User: The target is a LysR substrate-binding domain-containing protein from Thomasclavelia.

Target sequence: MELGIIHTLSSQYIPDTIRGYLQQYPQTEFKIQTDKTENIIKGLKEHKYDIGFCGKIIAPELVFIPVLYQEFVAVVPPDHELANKQEISLEELVNYDLVGYLDDLVIAQTVKEIFAEHKLEPRYISKQENELLIGGMINQGFGVGIAANTSFLKEFDLKVISLKLKKDYRVIYLVYNKVDYISVAAENFINYIAINKINL

Starting nanobody, numbered sequentially along the chain: QVQLQESGGGLVQAGGSLRLSCAASGTTGGIYIMGWYRQAPGKQREWVAGITSTGLTNYADFVKGRFTISRDNAKNTVFLQMNSLKPEDTAVYYCNRKDLDLEDEPEPWGKGTQVTVSS

This is the structural model for those sequences.
Amino acid sequence: MELGIIHTLSSQYIPDTIRGYLQQYPQTEFKIQTDKTENIIKGLKEHKYDIGFCGKIIAPELVFIPVLYQEFVAVVPPDHELANKQEISLEELVNYDLVGYLDDLVIAQTVKEIFAEHKLEPRYISKQENELLIGGMINQGFGVGIAANTSFLKEFDLKVISLKLKKDYRVIYLVYNKVDYISVAAENFINYIAINKINL
Amino acid sequence: QVQLQESGGGLVQAGGSLRLSCAASGTTGGIYIMGWYRQAPGKQREWVAGITSTGLTNYADFVKGRFTISRDNAKNTVFLQMNSLKPEDTAVYYCNRKDLDLEDEPEPWGKGTQVTVSS
């Protein structure tokens, strides 16, 4: 079974889900590749992947099932003046130079919309592919950030601070092509996730 | 449009059993979940049990070991066997079908079937 996943899922969600699934379907083999959402969507249309786990890009032939909600958090060095706060506003955060996501990522568009809703203009000094790289740049003192709250941030001695947001999360989807043949293995995996991993 | 008809409710004493039925019509194949939900007066509707198009089942914690969901593939019918009933199981029970390939297209809720458990 060919999976395309965004990098943020590689440390926990995907391994945990596969462990549970293999208890019922022990003969299943997985080939897993990480990529950005745009390439996963393309791979689903081109039959490179059986199933994708990514953000949403409108595509009529694909089904998008919400499977994970990731909180957005502020990330600062441990000696930063914000480090002792329990919660901060975006208005407080934008006073600093930011490390953010590459502009072509779906999560970057979500963050851009969050700042625009608050009528704020962030000043980015660095843009990175994922939370591990964002955390690494912040840990070296390049700035502060807004990022998805993932286990990758724990790689560093950073302070994770709650953000006062109207909508403080992004959505990750299970994605498959409904127009084409779906293998028995892929159907079993989709059904497993639907009954065990999605709030019903 | 898919039509769902719940039946098998009634009045039963605590510790008793009931079997609910959900007959579906107008359905097609595909990837779906059939589920039972319940709603007591003044409370939110809550999920009870589900069965997938491939026969996988799951249950809410408050019914595990007491309720069993099953289906009759030939009749397009889903059943909920309810054993060891408690007064807190008193509610209107609804069935619902969620087609996973029809994004954001919830099925309308039917009238449901009343289950009343006396102490």

Expert: Structures and effects here are computed rather than measured, with each outcome reflecting how a prediction model rates the interface.

User: What does the replacement D101Y do in the binder's CDR3?

Expert: D101 only grazes target V63, Y176 and K178. With tyrosine there, the candidate scores below the starting design, which remains the template, the best design so far. No reliable pose emerges, but the ring may be too bulky, or the negative charge near K178 may be missed.

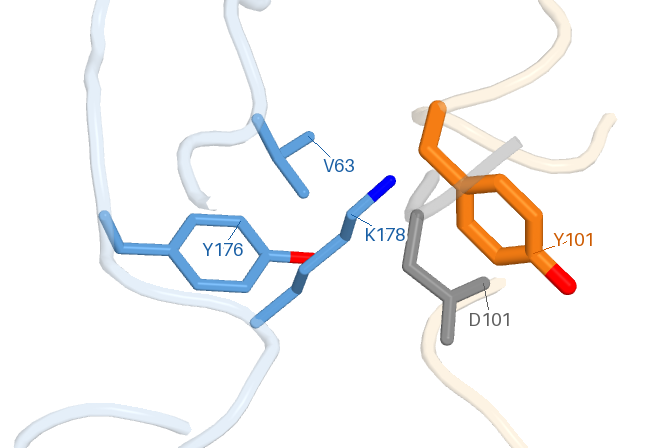
D101Y beside target V63, Y176 and K178, with the old side chain gray, the new one orange and target residues blue. Throughout, dashed lines are the polar contacts of just the one model drawn; some don't hold up in repeat predictions, and the text doesn't count them.

User: How about N58L together with L100V?

Expert: N58 in CDR2 rests against target I195 and hydrogen-bonds to its backbone, while L100 in CDR3 leans on target I65. Predicted affinity falls sharply, and the binding mode is uncertain. Leucine's side chain cannot hydrogen-bond and valine may not reach I65, so either replacement could be responsible.

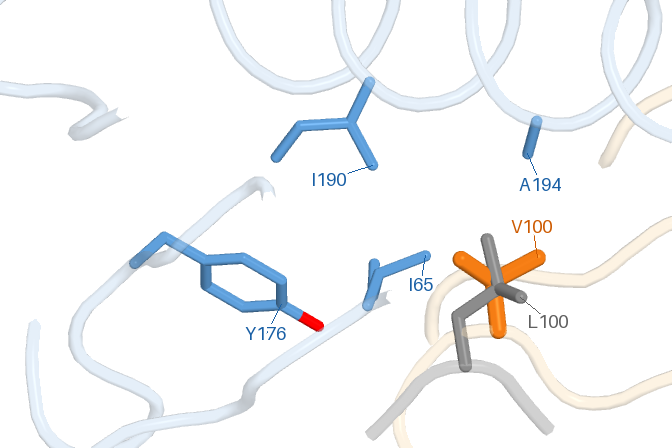
L100V with target I65, Y176, I190 and A194.

User: What happens with G50L and L56F, both in CDR2?

Expert: G50 just brushes target I195, and L56 lies against target N191 and Y192. This candidate scores far below the template and cannot be placed with confidence. Both replacements add bulk facing the target helix, so crowding is plausible, though their effects cannot be separated.

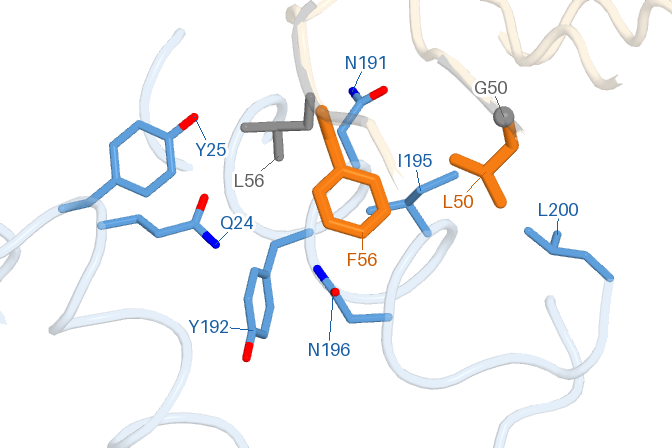
G50L and L56F laid onto the template's pose, near target Y25, N191, Y192 and I195.

User: And I33V with T54P?

Expert: I33 in CDR1 contacts target A194, and T54 in CDR2 contacts target E187. The pair is predicted to diminish binding greatly. There is no dependable pose, but valine may leave a gap over the small alanine, and proline could distort the CDR2 turn while removing a hydroxyl.

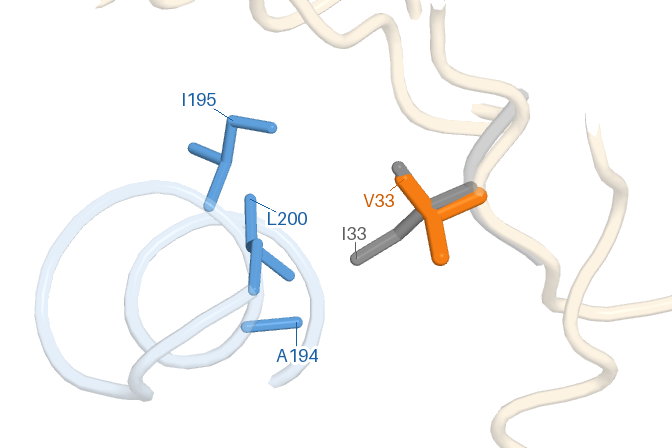
I33V laid onto the template's pose, with target A194, I195 and L200.

User: What does T57I do alone?

Expert: T57 in CDR2 makes only glancing contact with target I195. Predicted affinity falls, so the starting design is still the template. The new side chain has no trustworthy placement, and the faint original contact does not explain the loss.

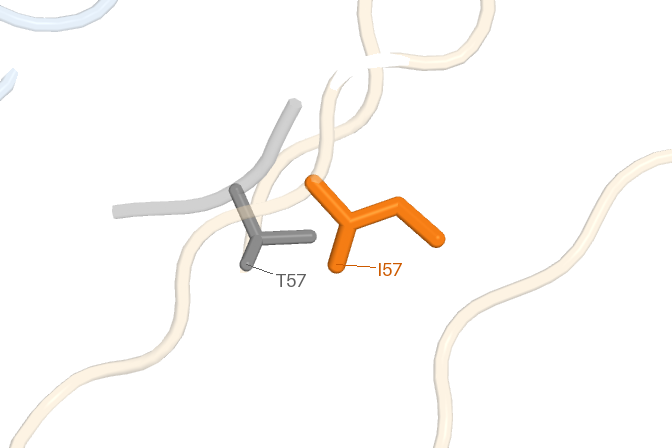
T57I, with no target residue close enough to be drawn.

User: How does I31L with N58K fare?

Expert: I31 in CDR1 sits against target Y176, E187 and I190, and N58 has its packing and backbone hydrogen bond at target I195. This candidate scores above the template and takes its place.

L31 keeps the same partners, while K58 gives up the hydrogen bond and lies along target I195 and N196. Binder I33 gains target I195, binder T54 takes over from T52 in hydrogen-bonding to target N191, and binder K98 comes near the like charge of target K197. The loops may settle better against the helix, but neither replacement can be credited alone.

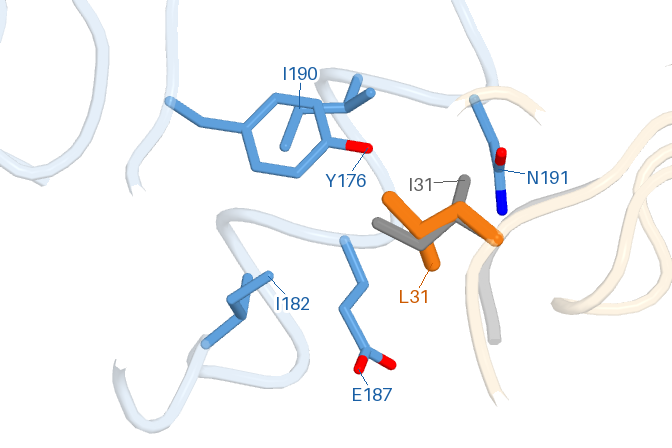
I31L among target Y176, I182, E187, I190 and N191.

User: With those carried forward, what about L31V and T57L?

Expert: L31 contacts target Y176, E187 and I190, whereas T57 hardly meets target I195. Predicted affinity falls steeply, leaving no clear pose. Valine may be too short to fill the space at position 31, although a hydrophobic residue at 57 could also contribute, given the result for T57I.

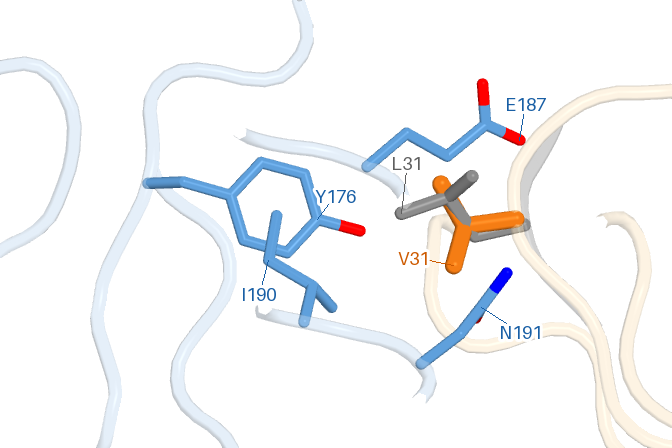
L31V with target Y176, E187, I190 and N191.

User: What if the replacement is T57E?

Expert: T57 sits at the margin, skimming target I195. The candidate scores about level with the template, which is kept. E57 skims I195 in the same way, suggesting that a charge is tolerated here but finds no useful partner.

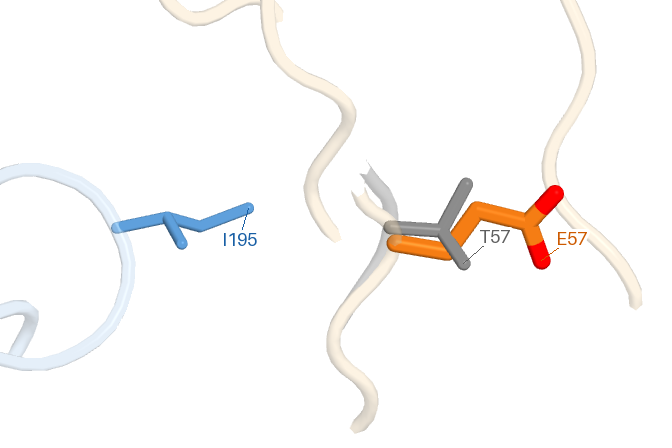
T57E beside target I195.

User: What comes of K58N with D101E?

Expert: In the current template, K58 lies along target I195 and N196, and D101 hydrogen-bonds to target Y176. Together the replacements are predicted to diminish binding substantially.

N58 touches only I195, while E101 keeps the Y176 bond and adds contact with target V63. Binder T54 loses its bond to target N191, and binder K98 is no longer near target K197. A looser hold on the helix may be the cause, but the longer acid at 101 could also shift the fit.

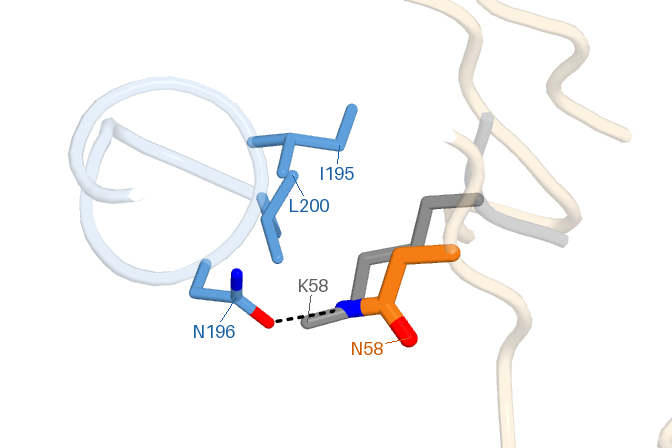
K58N with target I195, N196 and L200.

User: What does I33V do by itself?

Expert: I33 now nestles against target A194, I195 and I198. With valine, the candidate scores below the template. V33 retains all those partners, so the contacts alone do not explain the drop. Having one carbon fewer probably leaves this hydrophobic patch less snugly filled.

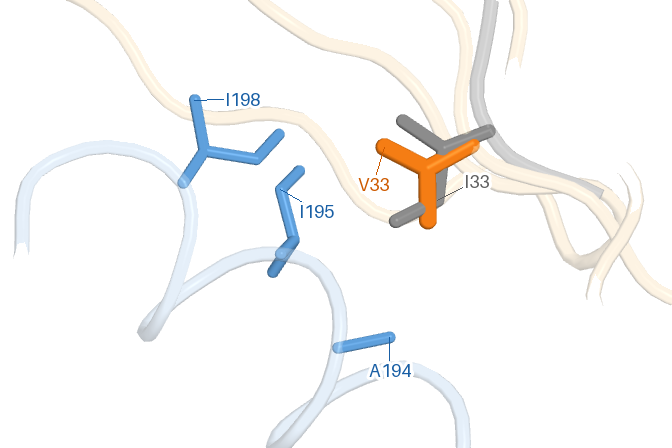
I33V against target A194, I195 and I198.

User: And T54D combined with D101N?

Expert: T54 touches target E187 and hydrogen-bonds to target N191, while D101 bonds to target Y176. Predicted affinity falls a long way.

Both new residues keep those hydrogen bonds, but D54 rests on N191 instead of E187. Binder L100 leaves target I65, and binder K98 parts from target K197. An acid near E187 may be repelled, and a neutral residue at 101 may give up an attraction to target K178.

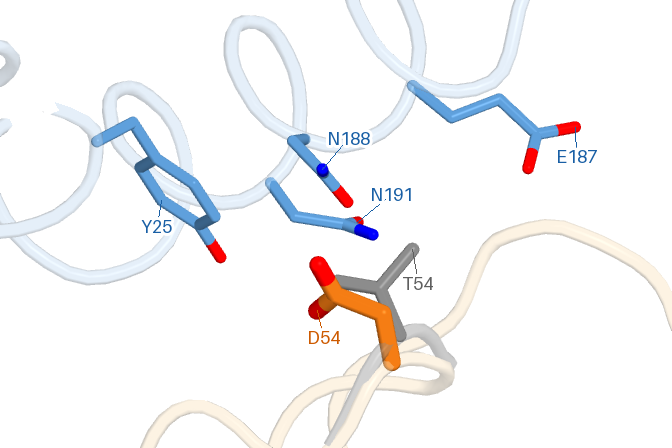
T54D with target Y25, E187, N188 and N191.

User: How does D101Q compare?

Expert: D101 supplies the hydrogen bond to target Y176. Glutamine there scores far below the template, with no convincing pose. It is both longer and uncharged, so the result suggests that reach, charge or both matter beyond the mere ability to hydrogen-bond.

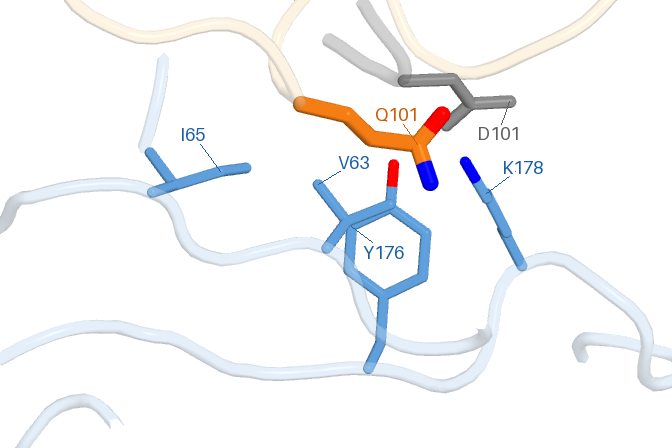
D101Q laid onto the template's pose, near target V63, I65, Y176 and K178.

User: What about L56I?

Expert: In this template, L56 in CDR2 contacts only target Y192. The replacement is predicted to boost binding, and this candidate becomes the template.

I56 reaches target Y25, N188 and N191 as well as Y192. Binder T54 gains a hydrogen bond to N188, binder D101 settles against target K178, and binder K98 is no longer close to target K197. Since isoleucine and leucine are the same size, the likely reason is shape: branching nearer the backbone seems to suit the surface beside the target's tyrosines.

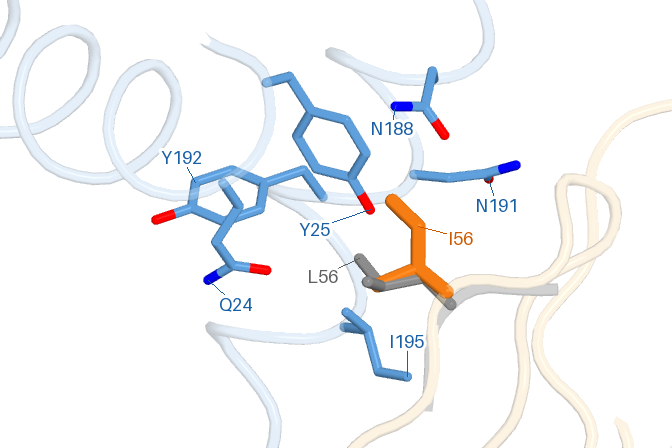
L56I among target Y25, N188, N191, Y192 and I195.

User: Building on that, what do T57I and D101Q do?

Expert: T57 scarcely reaches target I195, while D101 bonds to target Y176 and rests against target K178. Predicted affinity falls heavily. I57 remains marginal, Q101 touches Y176 without the hydrogen bond or the K178 contact, and binder L100 loses target I65. That points toward a disturbed CDR3, although each replacement is unfavorable alone on an earlier template.

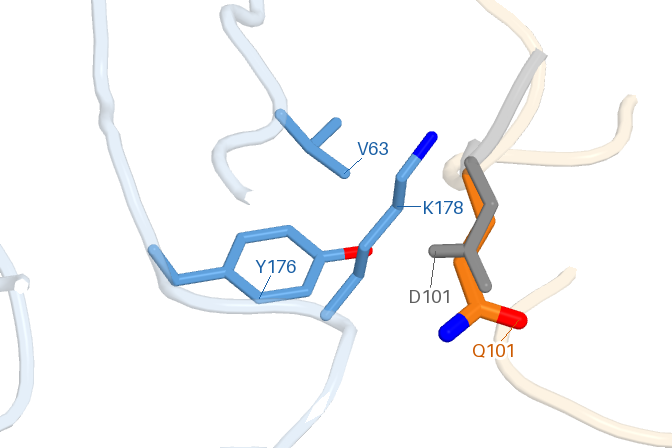
D101Q with target V63, Y176 and K178.

User: What is the effect of I33V plus I56N?

Expert: I33 covers target A194, I195 and I198, and I56 spans target Y25, N188, N191 and Y192. The candidate scores far below the template, and its pose is unresolved. Valine at 33 already carries a cost alone, and a polar asparagine at 56 probably packs less well against the aromatic rings.

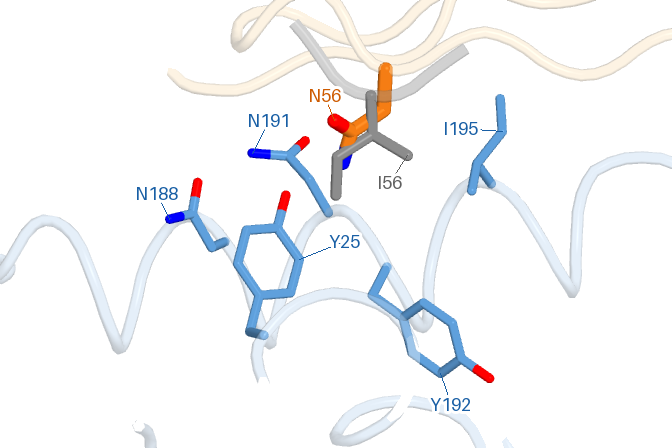
I56N with target Y25, N188, N191, Y192 and I195.

User: And D101S?

Expert: D101 engages target Y176 through its hydrogen bond and also touches target K178. Serine is predicted to diminish binding. S101 only brushes target V63, Y176 and K178, and binder L100 comes off target I65. Serine seems to lack the reach and charge with which aspartate may steady this part of CDR3.

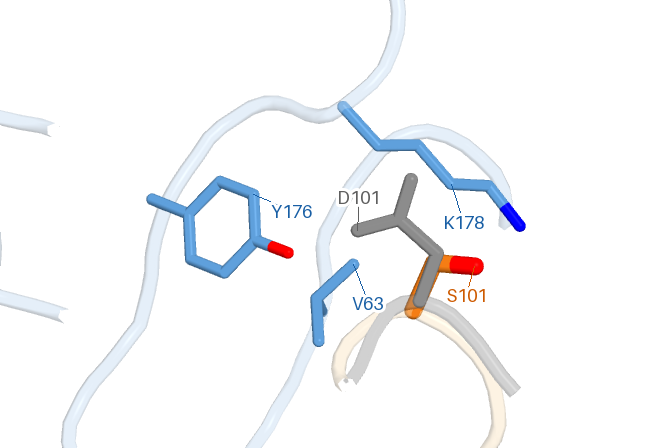
D101S beside target V63, Y176 and K178.

User: How do I33V and K98E behave together?

Expert: I33 sits on target A194, I195 and I198, while K98 in CDR3 has no consistent target contact. There is a large fall in predicted affinity, and no reliable pose. Glutamate might in principle attract target K197, but nothing here shows such a benefit. The charge reversal could unsettle the already acidic CDR3, though its share cannot be separated from that of I33V.

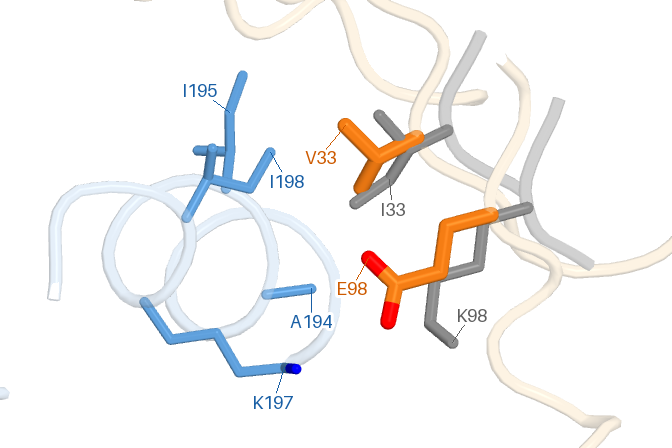
I33V and K98E with target A194, I195, K197 and I198.

User: What does L31F do?

Expert: L31 fits against target Y176, E187 and I190. With phenylalanine, the candidate scores far below the template. Its contacts cannot be assigned confidently, but the rigid ring is probably too large for a site that accommodates leucine or isoleucine.

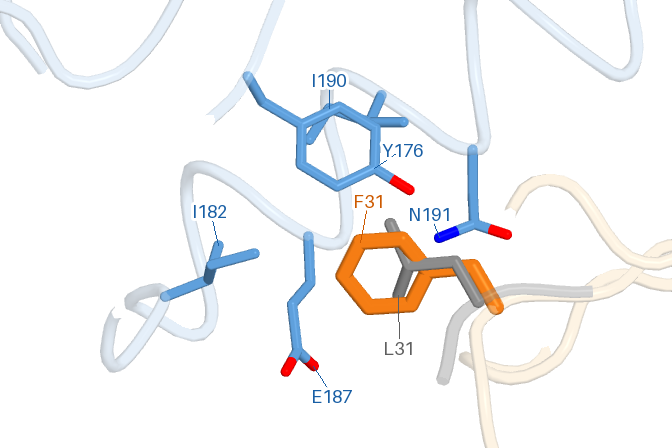
L31F among target Y176, I182, E187, I190 and N191.

User: Which design is best overall?

Expert: It is the template carrying I31L, L56I and N58K. It scores far above the starting design, and its predicted interface is moderately confident.

Final sequence: QVQLQESGGGLVQAGGSLRLSCAASGTTGGLYIMGWYRQAPGKQREWVAGITSTGITKYADFVKGRFTISRDNAKNTVFLQMNSLKPEDTAVYYCNRKDLDLEDEPEPWGKGTQVTVSS

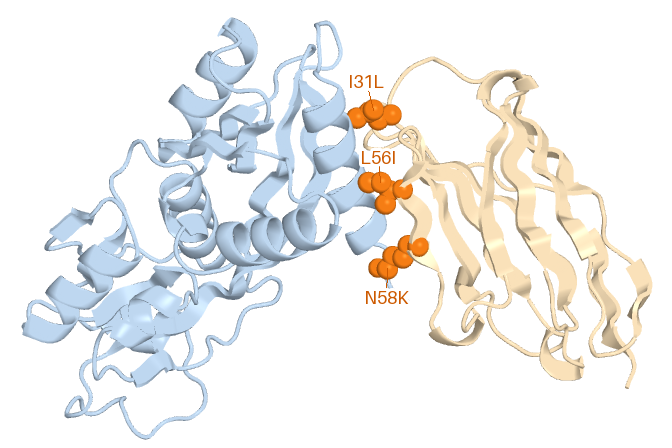
The whole final complex, with the target pale blue, the binder pale orange and the side chains from I31L, L56I and N58K as orange spheres.

User: What does this target want from a binder?

Expert: The predictions favor closely fitted aliphatic side chains along the target helix from E187 to N196 and its neighbors. That means leucine at binder position 31 against target Y176, E187 and I190, isoleucine at 33 over target A194, I195 and I198, and isoleucine at 56 beside target Y25 and Y192.

Small polar residues complete the modelled hold on the helix: binder S53 and T54 hydrogen-bond to target N191, and T54 also to target N188. Binder K58, favored together with L31, lies along target I195 and bonds to the backbone of target N196 in the final design.

In CDR3, the predictions favor aspartate at 101, a short acid by target Y176 and K178, with binder L100 on target I65 and A194. Binder E103 forms a salt bridge with target K56, binder T52 touches target N191 and I195, and framework W47 covers target I198 and L200, though these positions, like S53, are untested.

The predictions disfavor phenylalanine at binder position 31, valine at 33, isoleucine at 57 and every replacement tried at 101. Less certainly, since the evidence comes from paired replacements, they also argue against added bulk at 50 and 56, asparagine at 56, proline or aspartate at 54, leucine at 58, glutamate at 98, and shortening 31 or 100 to valine.